User: The target is a bacterial acyl-coenzyme A thioesterase, THEM4: MTLERDNYCFACGKDNPRGLKLDISFDAEKASCEYTVPDDLQGWPKITHGGVISTMLDEMMVWAAAGLQKHVVTAELTIRFKKPLPVGKKISLEARILEDKKRIMTAQAKIFDSKDVYAEASGKLIPA

The starting binder is a nanobody: EVQLVESGGGLVQTGDSLRLSCAASGSDSIFNSMAWFRQAPGKQRELVARVWLSGTTHYADFAKVRFTISRDTAKQTVYLQMSSLRPEDTAVYYCAVTRDLDGYWGQGTQVTVSS

This is the structural model for those sequences.
Amino acid sequence: MTLERDNYCFACGKDNPRGLKLDISFDAEKASCEYTVPDDLQGWPKITHGGVISTMLDEMMVWAAAGLQKHVVTAELTIRFKKPLPVGKKISLEARILEDKKRIMTAQAKIFDSKDVYAEASGKLIPA
Amino acid sequence: EVQLVESGGGLVQTGDSLRLSCAASGSDSIFNSMAWFRQAPGKQRELVARVWLSGTTHYADFAKVRFTISRDTAKQTVYLQMSSLRPEDTAVYYCAVTRDLDGYWGQGTQVTVSS
Repeated sequence: MTLERDNYCFACGKDNPRGLKLDISFDAEKASCEYTVPDDLQGWPKITHGGVISTMLDEMMVWAAAGLQKHVVTAELTIRFKKPLPVGKKISLEARILEDKKRIMTAQAKIFDSKDVYAEASGKLIPA
Repeated sequence: EVQLVESGGGLVQTGDSLRLSCAASGSDSIFNSMAWFRQAPGKQRELVARVWLSGTTHYADFAKVRFTISRDTAKQTVYLQMSSLRPEDTAVYYCAVTRDLDGYWGQGTQVTVSS
């Protein structure tokens, strides 16, 4: 099955009115993004919902693969939530591909700022 | 602390070959990938080639035919064999290695290809 991008992706799509609208920079080294989580994406009061964190990390790893000109879907995603991430806080997102075994790629991603790492992910990515 | 030392750059003529080497030191750690990037004056840094610990390689389109990347994991060294060099290959060539989410870069070695 071959999947094609459009502009309606929940994470990065410019046209999805409910989307996060991540503006992701990517190249052959890594994917990166600066972001501030909107207040209405809280789970517990003032804390970014774990599902939003998961969405951001998953998307970053897919874009790291795009930097290597690979179209992938996530087959496995493992997340470690290290610190509560307040909504409204400016953060950085980064992801890298760690290994390419042709039928599967492995990746890692993190959400952080100058002081803290809030969450990390590992992923197994397969051809789309 | 990881240190990367590139060597093998220099001034050559169109059509010549060069072999770049990059040795990583300061740790016994195994790197997930080792790569060569280049940056010509006024241009963005671009990937030339990458080799993963698995042995899988990836080349930029301009490098696929003329350049070969290889690594010696025991020596923590990556090589770039460049052949049929052209003036547009003139750039600073950087070694880059990745361990988990950490990336490390060398100081760069100049390659200049004259007509």

Where do they meet?

Advisor: Mainly along the target's strands at Ala95–Asp100 and Gln108–Lys110, and its loop at Ala28–Glu29. The binder's CDR2 covers the end of the first stretch, CDR3 lies across both strands, and framework residues meet the loop. Numbering is sequential along each chain, without an antibody scheme. All structures and binding effects here are model predictions, untested by any assay.

User: What happens with L101N and G103F in CDR3?

Advisor: The modelled interface deteriorates sharply, leaving no reliable pose. The binder's Leu101 originally packs against target Ala95, Arg96 and Gln108–Lys110, while Gly103 only grazes Arg96. Lost packing or added bulk could be responsible.

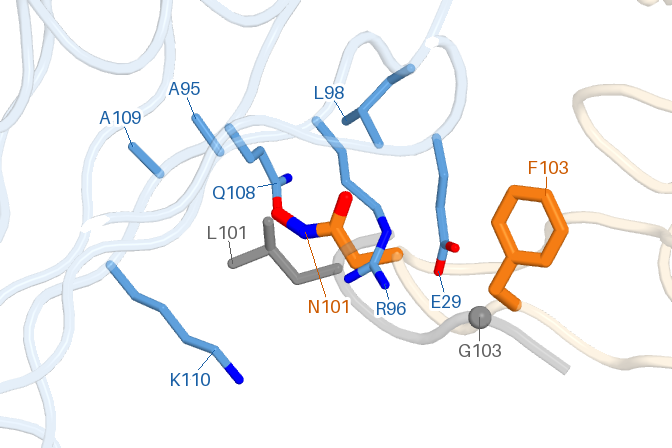
L101N and G103F near target Ala95, Arg96 and Gln108–Lys110, with old side chains gray, new ones orange and target residues blue. Dashes in these pictures mark polar contacts in a single prediction; the discussion ignores those that don't recur across predictions.

User: And W52F with L101K?

Advisor: The pair is predicted to be harmless, without a gain, so the start remains the working design. Phe52 keeps tryptophan's packing on target Ile97–Asp100 but loses Leu68. Lys101 gives up some packing and forms a salt bridge with target Glu120, which may compensate.

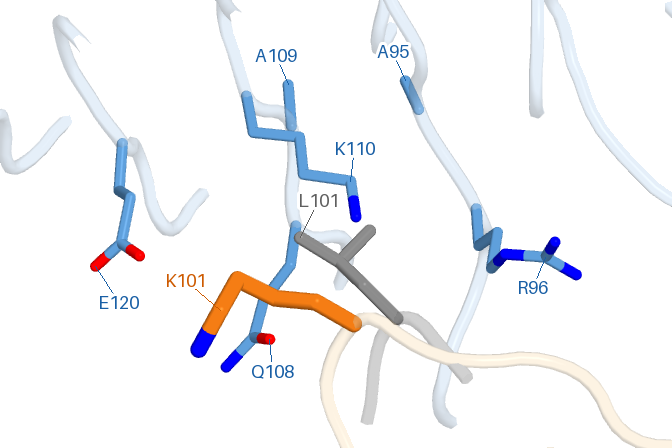
L101K beside target Arg96, Gln108 and Glu120.

User: What about W52G and S54I in CDR2?

Advisor: They are predicted to destabilize the complex severely, and no dependable pose emerges. Glycine removes the ring, and isoleucine lacks the hydroxyl of Ser54, which hydrogen-bonds to target Glu99 and the Asp100 backbone. Either loss could matter.

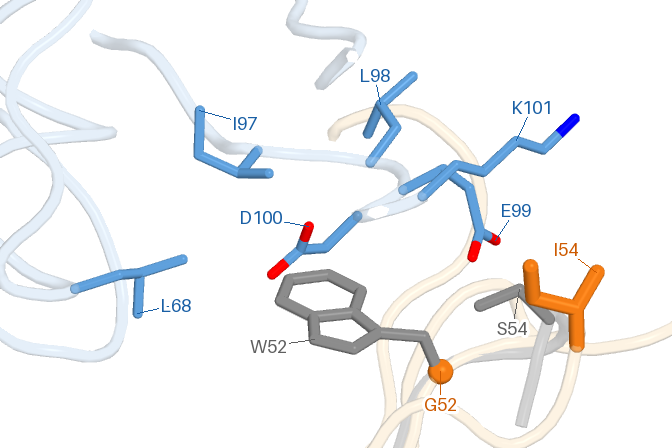
W52G and S54I laid onto the earlier pose, near target Ile97–Asp100.

User: How do L53N and T98Y fare?

Advisor: The modelled interaction gets weaker. Position 53 hardly reaches target Glu99 either way. Tyr98, much larger than threonine, packs on target Glu29 and Arg96, while the binder's Trp105 loses its hydrogen bond to Glu29, possibly through crowding.

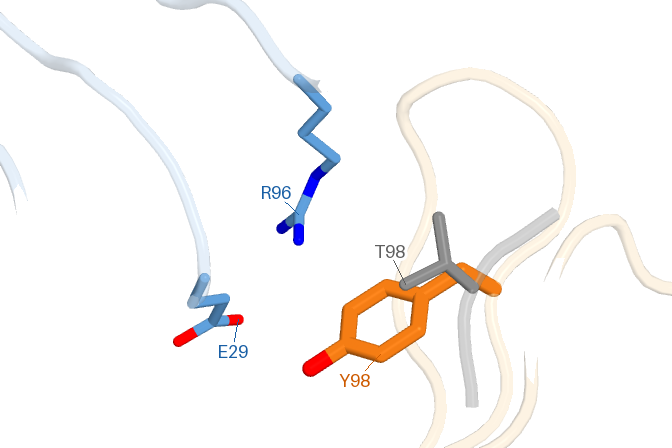
T98Y with target Glu29 and Arg96.

User: What does L101Q do alone?

Advisor: It is predicted to be harmful. Glutamine keeps the backbone hydrogen bond to target Arg96 but packs only on Gln108, suggesting that leucine's branched, nonpolar side chain fills this patch better.

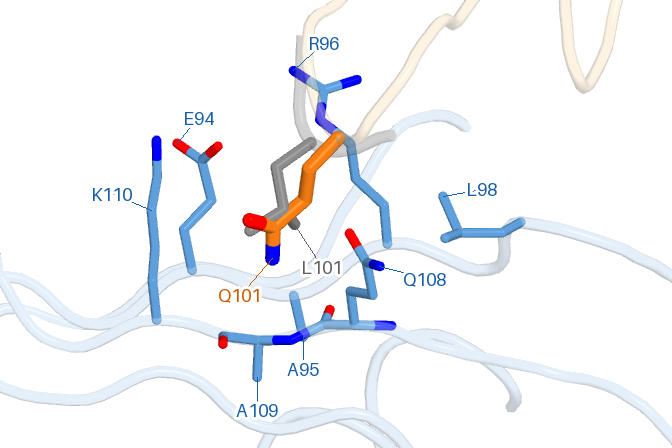
L101Q among target Ala95, Arg96 and Gln108–Lys110.

User: And S54Y with D100A?

Advisor: This mutant's modelled interface deteriorates greatly, with no trustworthy pose. The binder's Asp100 has only glancing contacts to lose, so a bulky ring disrupting Ser54's hydrogen bonds is the likelier cause, though it isn't isolated.

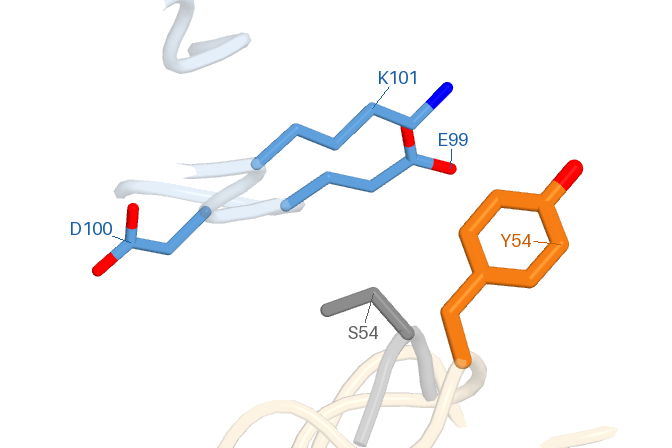
S54Y near target Glu99, Asp100 and Lys101.

User: What about W52L?

Advisor: This mutation is predicted to be very harmful, and the binder finds no convincing placement. Leucine is hydrophobic too, but probably cannot replace a flat ring lying across target Ile97–Asp100.

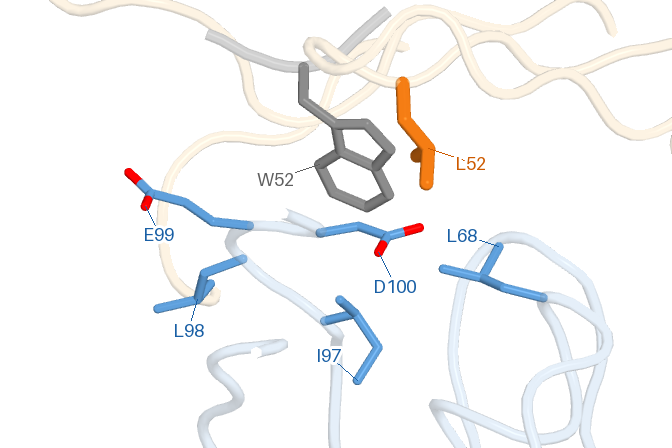
W52L with target Leu68 and Ile97–Asp100.

User: What comes of T98Q and D100N?

Advisor: The modelled interface improves, and this mutant becomes the working design. Where threonine only brushes target Arg96, the longer Gln98 packs on it and hydrogen-bonds to the Ile97 backbone. Asn100 stays peripheral. The new contacts point to glutamine, but removing a negative charge may also contribute.

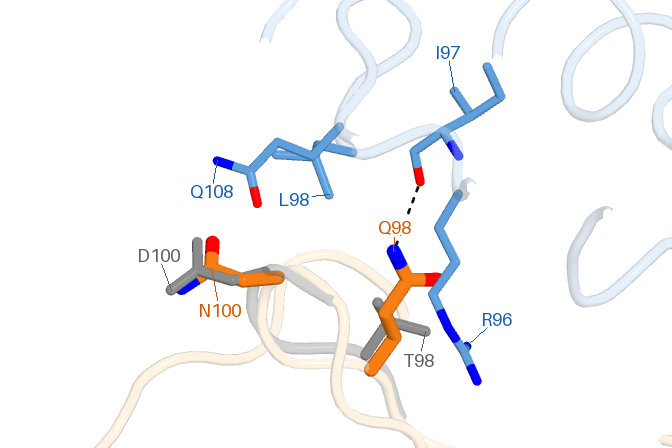
T98Q and D100N beside target Arg96, Ile97, Leu98 and Gln108.

User: How about H58Y?

Advisor: The modelled interaction is essentially unchanged. A faint contact with target Leu68 becomes a faint one with Gln69, and the working design keeps histidine.

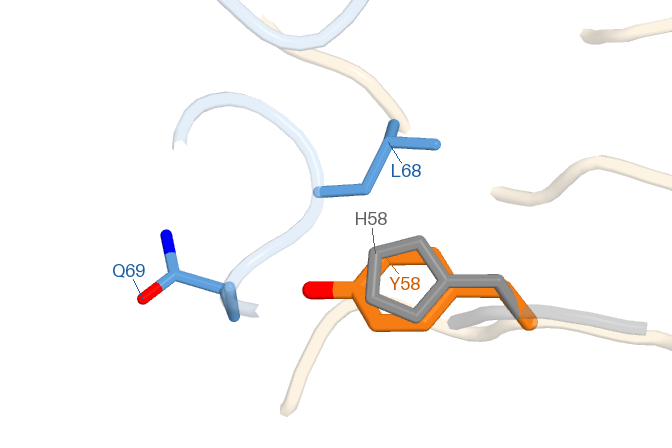
H58Y near target Leu68 and Gln69.

User: And S54Q?

Advisor: It is predicted to be harmless, but no better. In this background, serine hydrogen-bonds to the target's Asp100 backbone. Glutamine instead bonds to Glu99 and packs on Lys101, apparently an even trade. Serine stays.

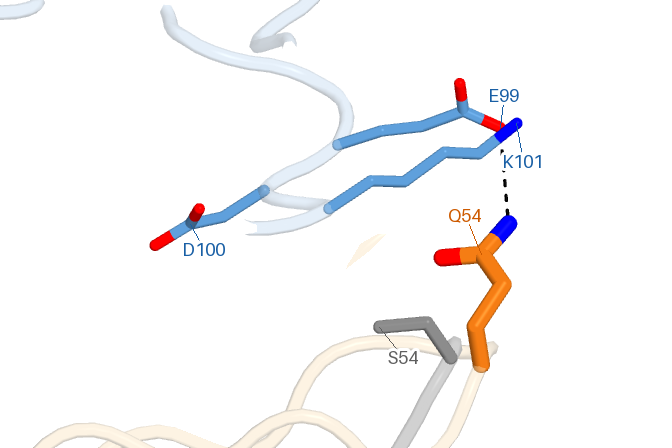
S54Q with target Glu99, Asp100 and Lys101.

User: What do N100K and G103L do?

Advisor: Together they are predicted to destabilize the complex greatly. Lys100 leaves the vicinity of target Arg96 for Asp23–Ser25, forming a salt bridge with Asp23, and Leu103 makes no lasting contact. The binder seems to shift, since its Asn32, Gln98 and Leu101 all lose packing.

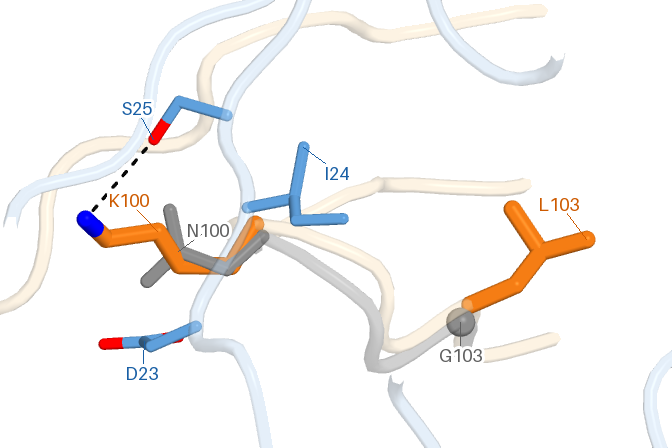
N100K and G103L near target Asp23, Ile24 and Ser25, with the old binder laid onto the new pose.

User: What about L101Q in the current working design?

Advisor: The modelled interface deteriorates drastically, leaving no reliable pose. Gln98 and Asn100 apparently cannot make up for losing leucine's packing across the target's strands.

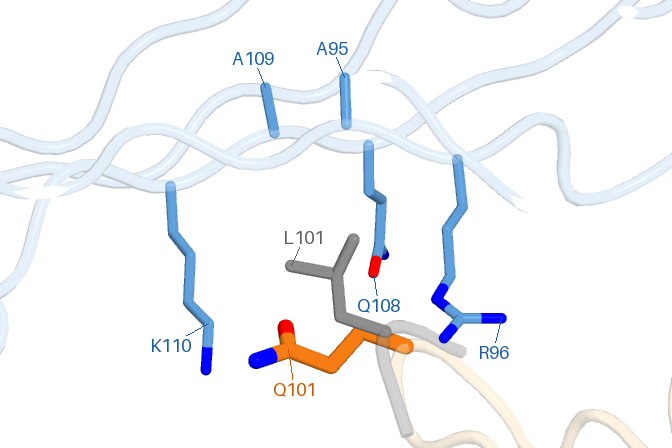
L101Q laid onto the earlier pose, near target Ala95, Arg96 and Gln108–Lys110.

User: And S54D with Q98M?

Advisor: The modelled interaction gets much weaker. Met98 packs on target Arg96 and Leu98 but loses the bond to Ile97's backbone. The binder's positions 54 and 56 both lose their bonds to the target's Asp100 backbone, perhaps because the acidic surroundings repel aspartate.

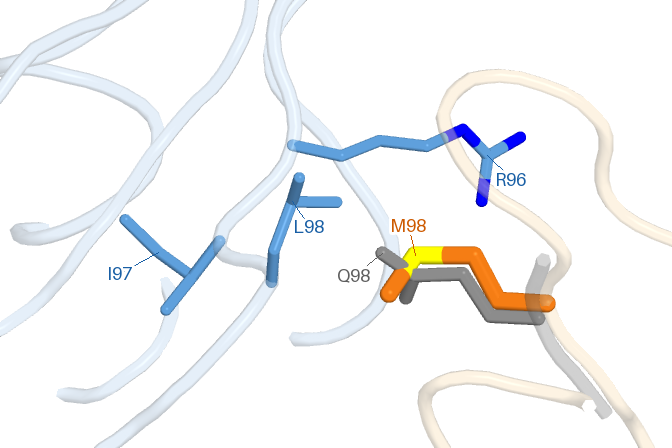
Q98M beside target Arg96, Ile97 and Leu98.

User: What does W52F do by itself?

Advisor: It is predicted to stabilize the complex and joins the working design. The smaller ring gives up target Leu68 but still covers Ile97–Asp100. The binder's Thr56 now packs on target Lys102, and Gln98 gains a hydrogen bond to Arg96, suggesting a closer fit.

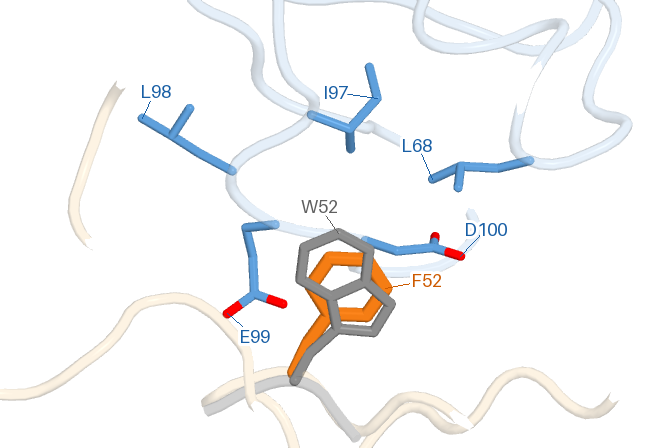
W52F with target Leu68 and Ile97–Asp100.

User: How does L53V fare?

Advisor: The modelled interface holds steady, and leucine stays. Both side chains scarcely reach target Glu99, so shortening it probably matters little.

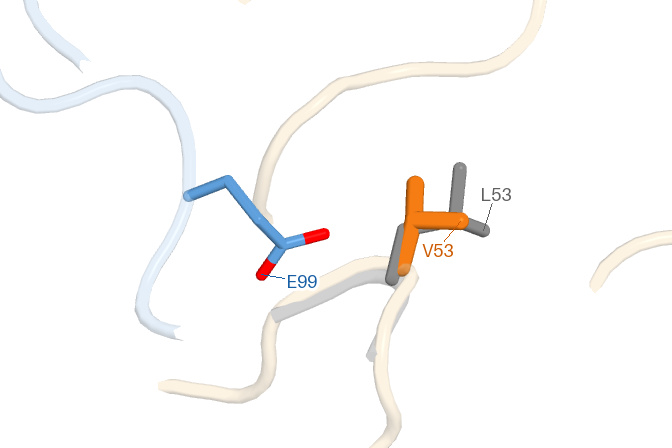
L53V near target Glu99.

User: What about S54D with N100D?

Advisor: This pair is predicted to be harmful. Asp54 loses serine's hydrogen bonds to target Glu99 and Asp100, while the binder's Phe52 and Thr56 lose packing. Position 100 remains marginal. Charge repulsion at 54 is plausible, although the mutations aren't separated.

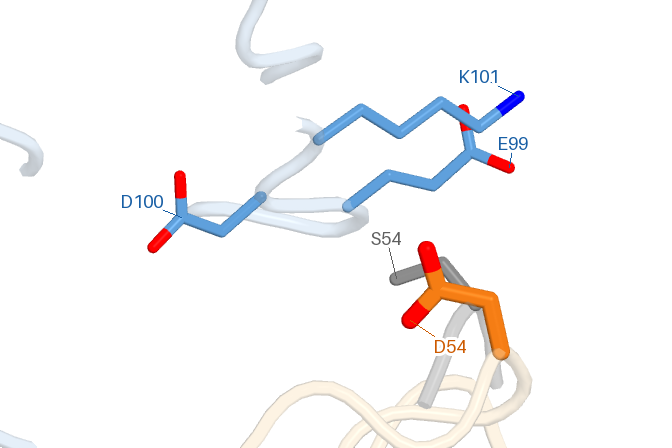
S54D with target Glu99, Asp100 and Lys101.

User: And N100G?

Advisor: The predicted effect is neutral, so asparagine stays. Both residues only skim target Arg96, Leu98 and Gln108, suggesting that this side chain contributes little.

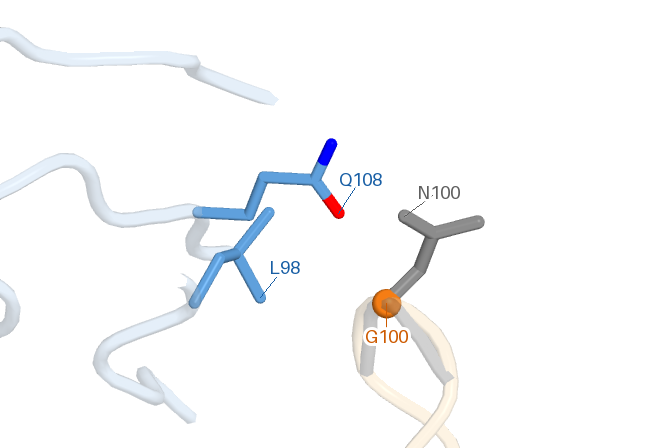
N100G near target Leu98 and Gln108.

User: What happens with G103E?

Advisor: The modelled interaction gets weaker. Where glycine only grazes target Arg96, glutamate forms a salt bridge, but it also presses against the like-charged Glu29. The binder's Phe37 and Arg50 lose hold of target Ala28, and Ser54 loses packing on Glu99. Those costs seem to outweigh the bridge.

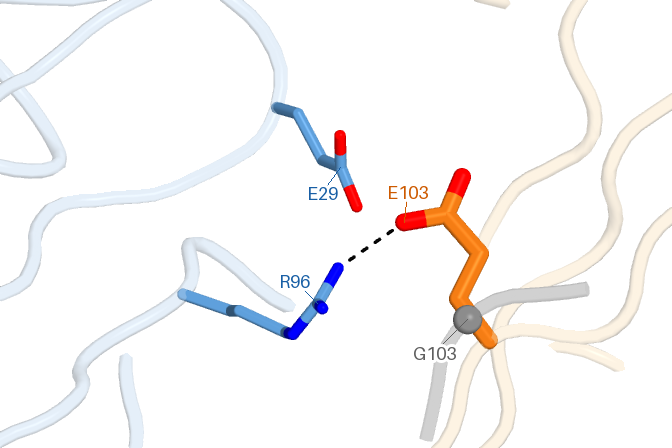
G103E with target Glu29 and Arg96.

User: Which design is best overall?

Advisor: The one carrying W52F, T98Q and D100N, whose modelled interface is confident and greatly improved over the start: EVQLVESGGGLVQTGDSLRLSCAASGSDSIFNSMAWFRQAPGKQRELVARVFLSGTTHYADFAKVRFTISRDTAKQTVYLQMSSLRPEDTAVYYCAVQRNLDGYWGQGTQVTVSS

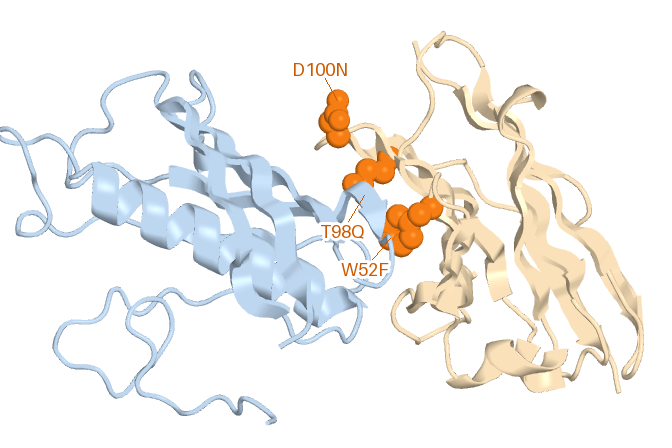
The final complex, with the target pale blue, the binder pale orange and the side chains changed from the start as orange spheres.

User: So what does this target want from a binder?

Advisor: The predictions favor an aromatic ring at binder position 52, preferably phenylalanine, over target Ile97–Asp100. They favor leucine at 101 across Ala95, Arg96 and Gln108–Lys110, although lysine is tolerated alongside W52F. Glutamine at 98 supplies hydrogen bonds to Arg96 and Ile97, while a neutral hydrogen-bonding residue at 54, serine or glutamine, suits Glu99 and Asp100.

In support, the binder's Thr56 and His58 engage target Asp100, Asn32 packs on Leu98, and Phe37, Leu47, Arg50 and Trp105 hold Ala28–Glu29. Positions 53, 58 and 100 allow some variation.

The predictions argue against leucine at 52, glutamine at 101 and glutamate at 103. Less certainly, since these come in pairs, they disfavor aspartate or bulky hydrophobic residues at 54, tyrosine or methionine at 98, lysine at 100 and large side chains at 103.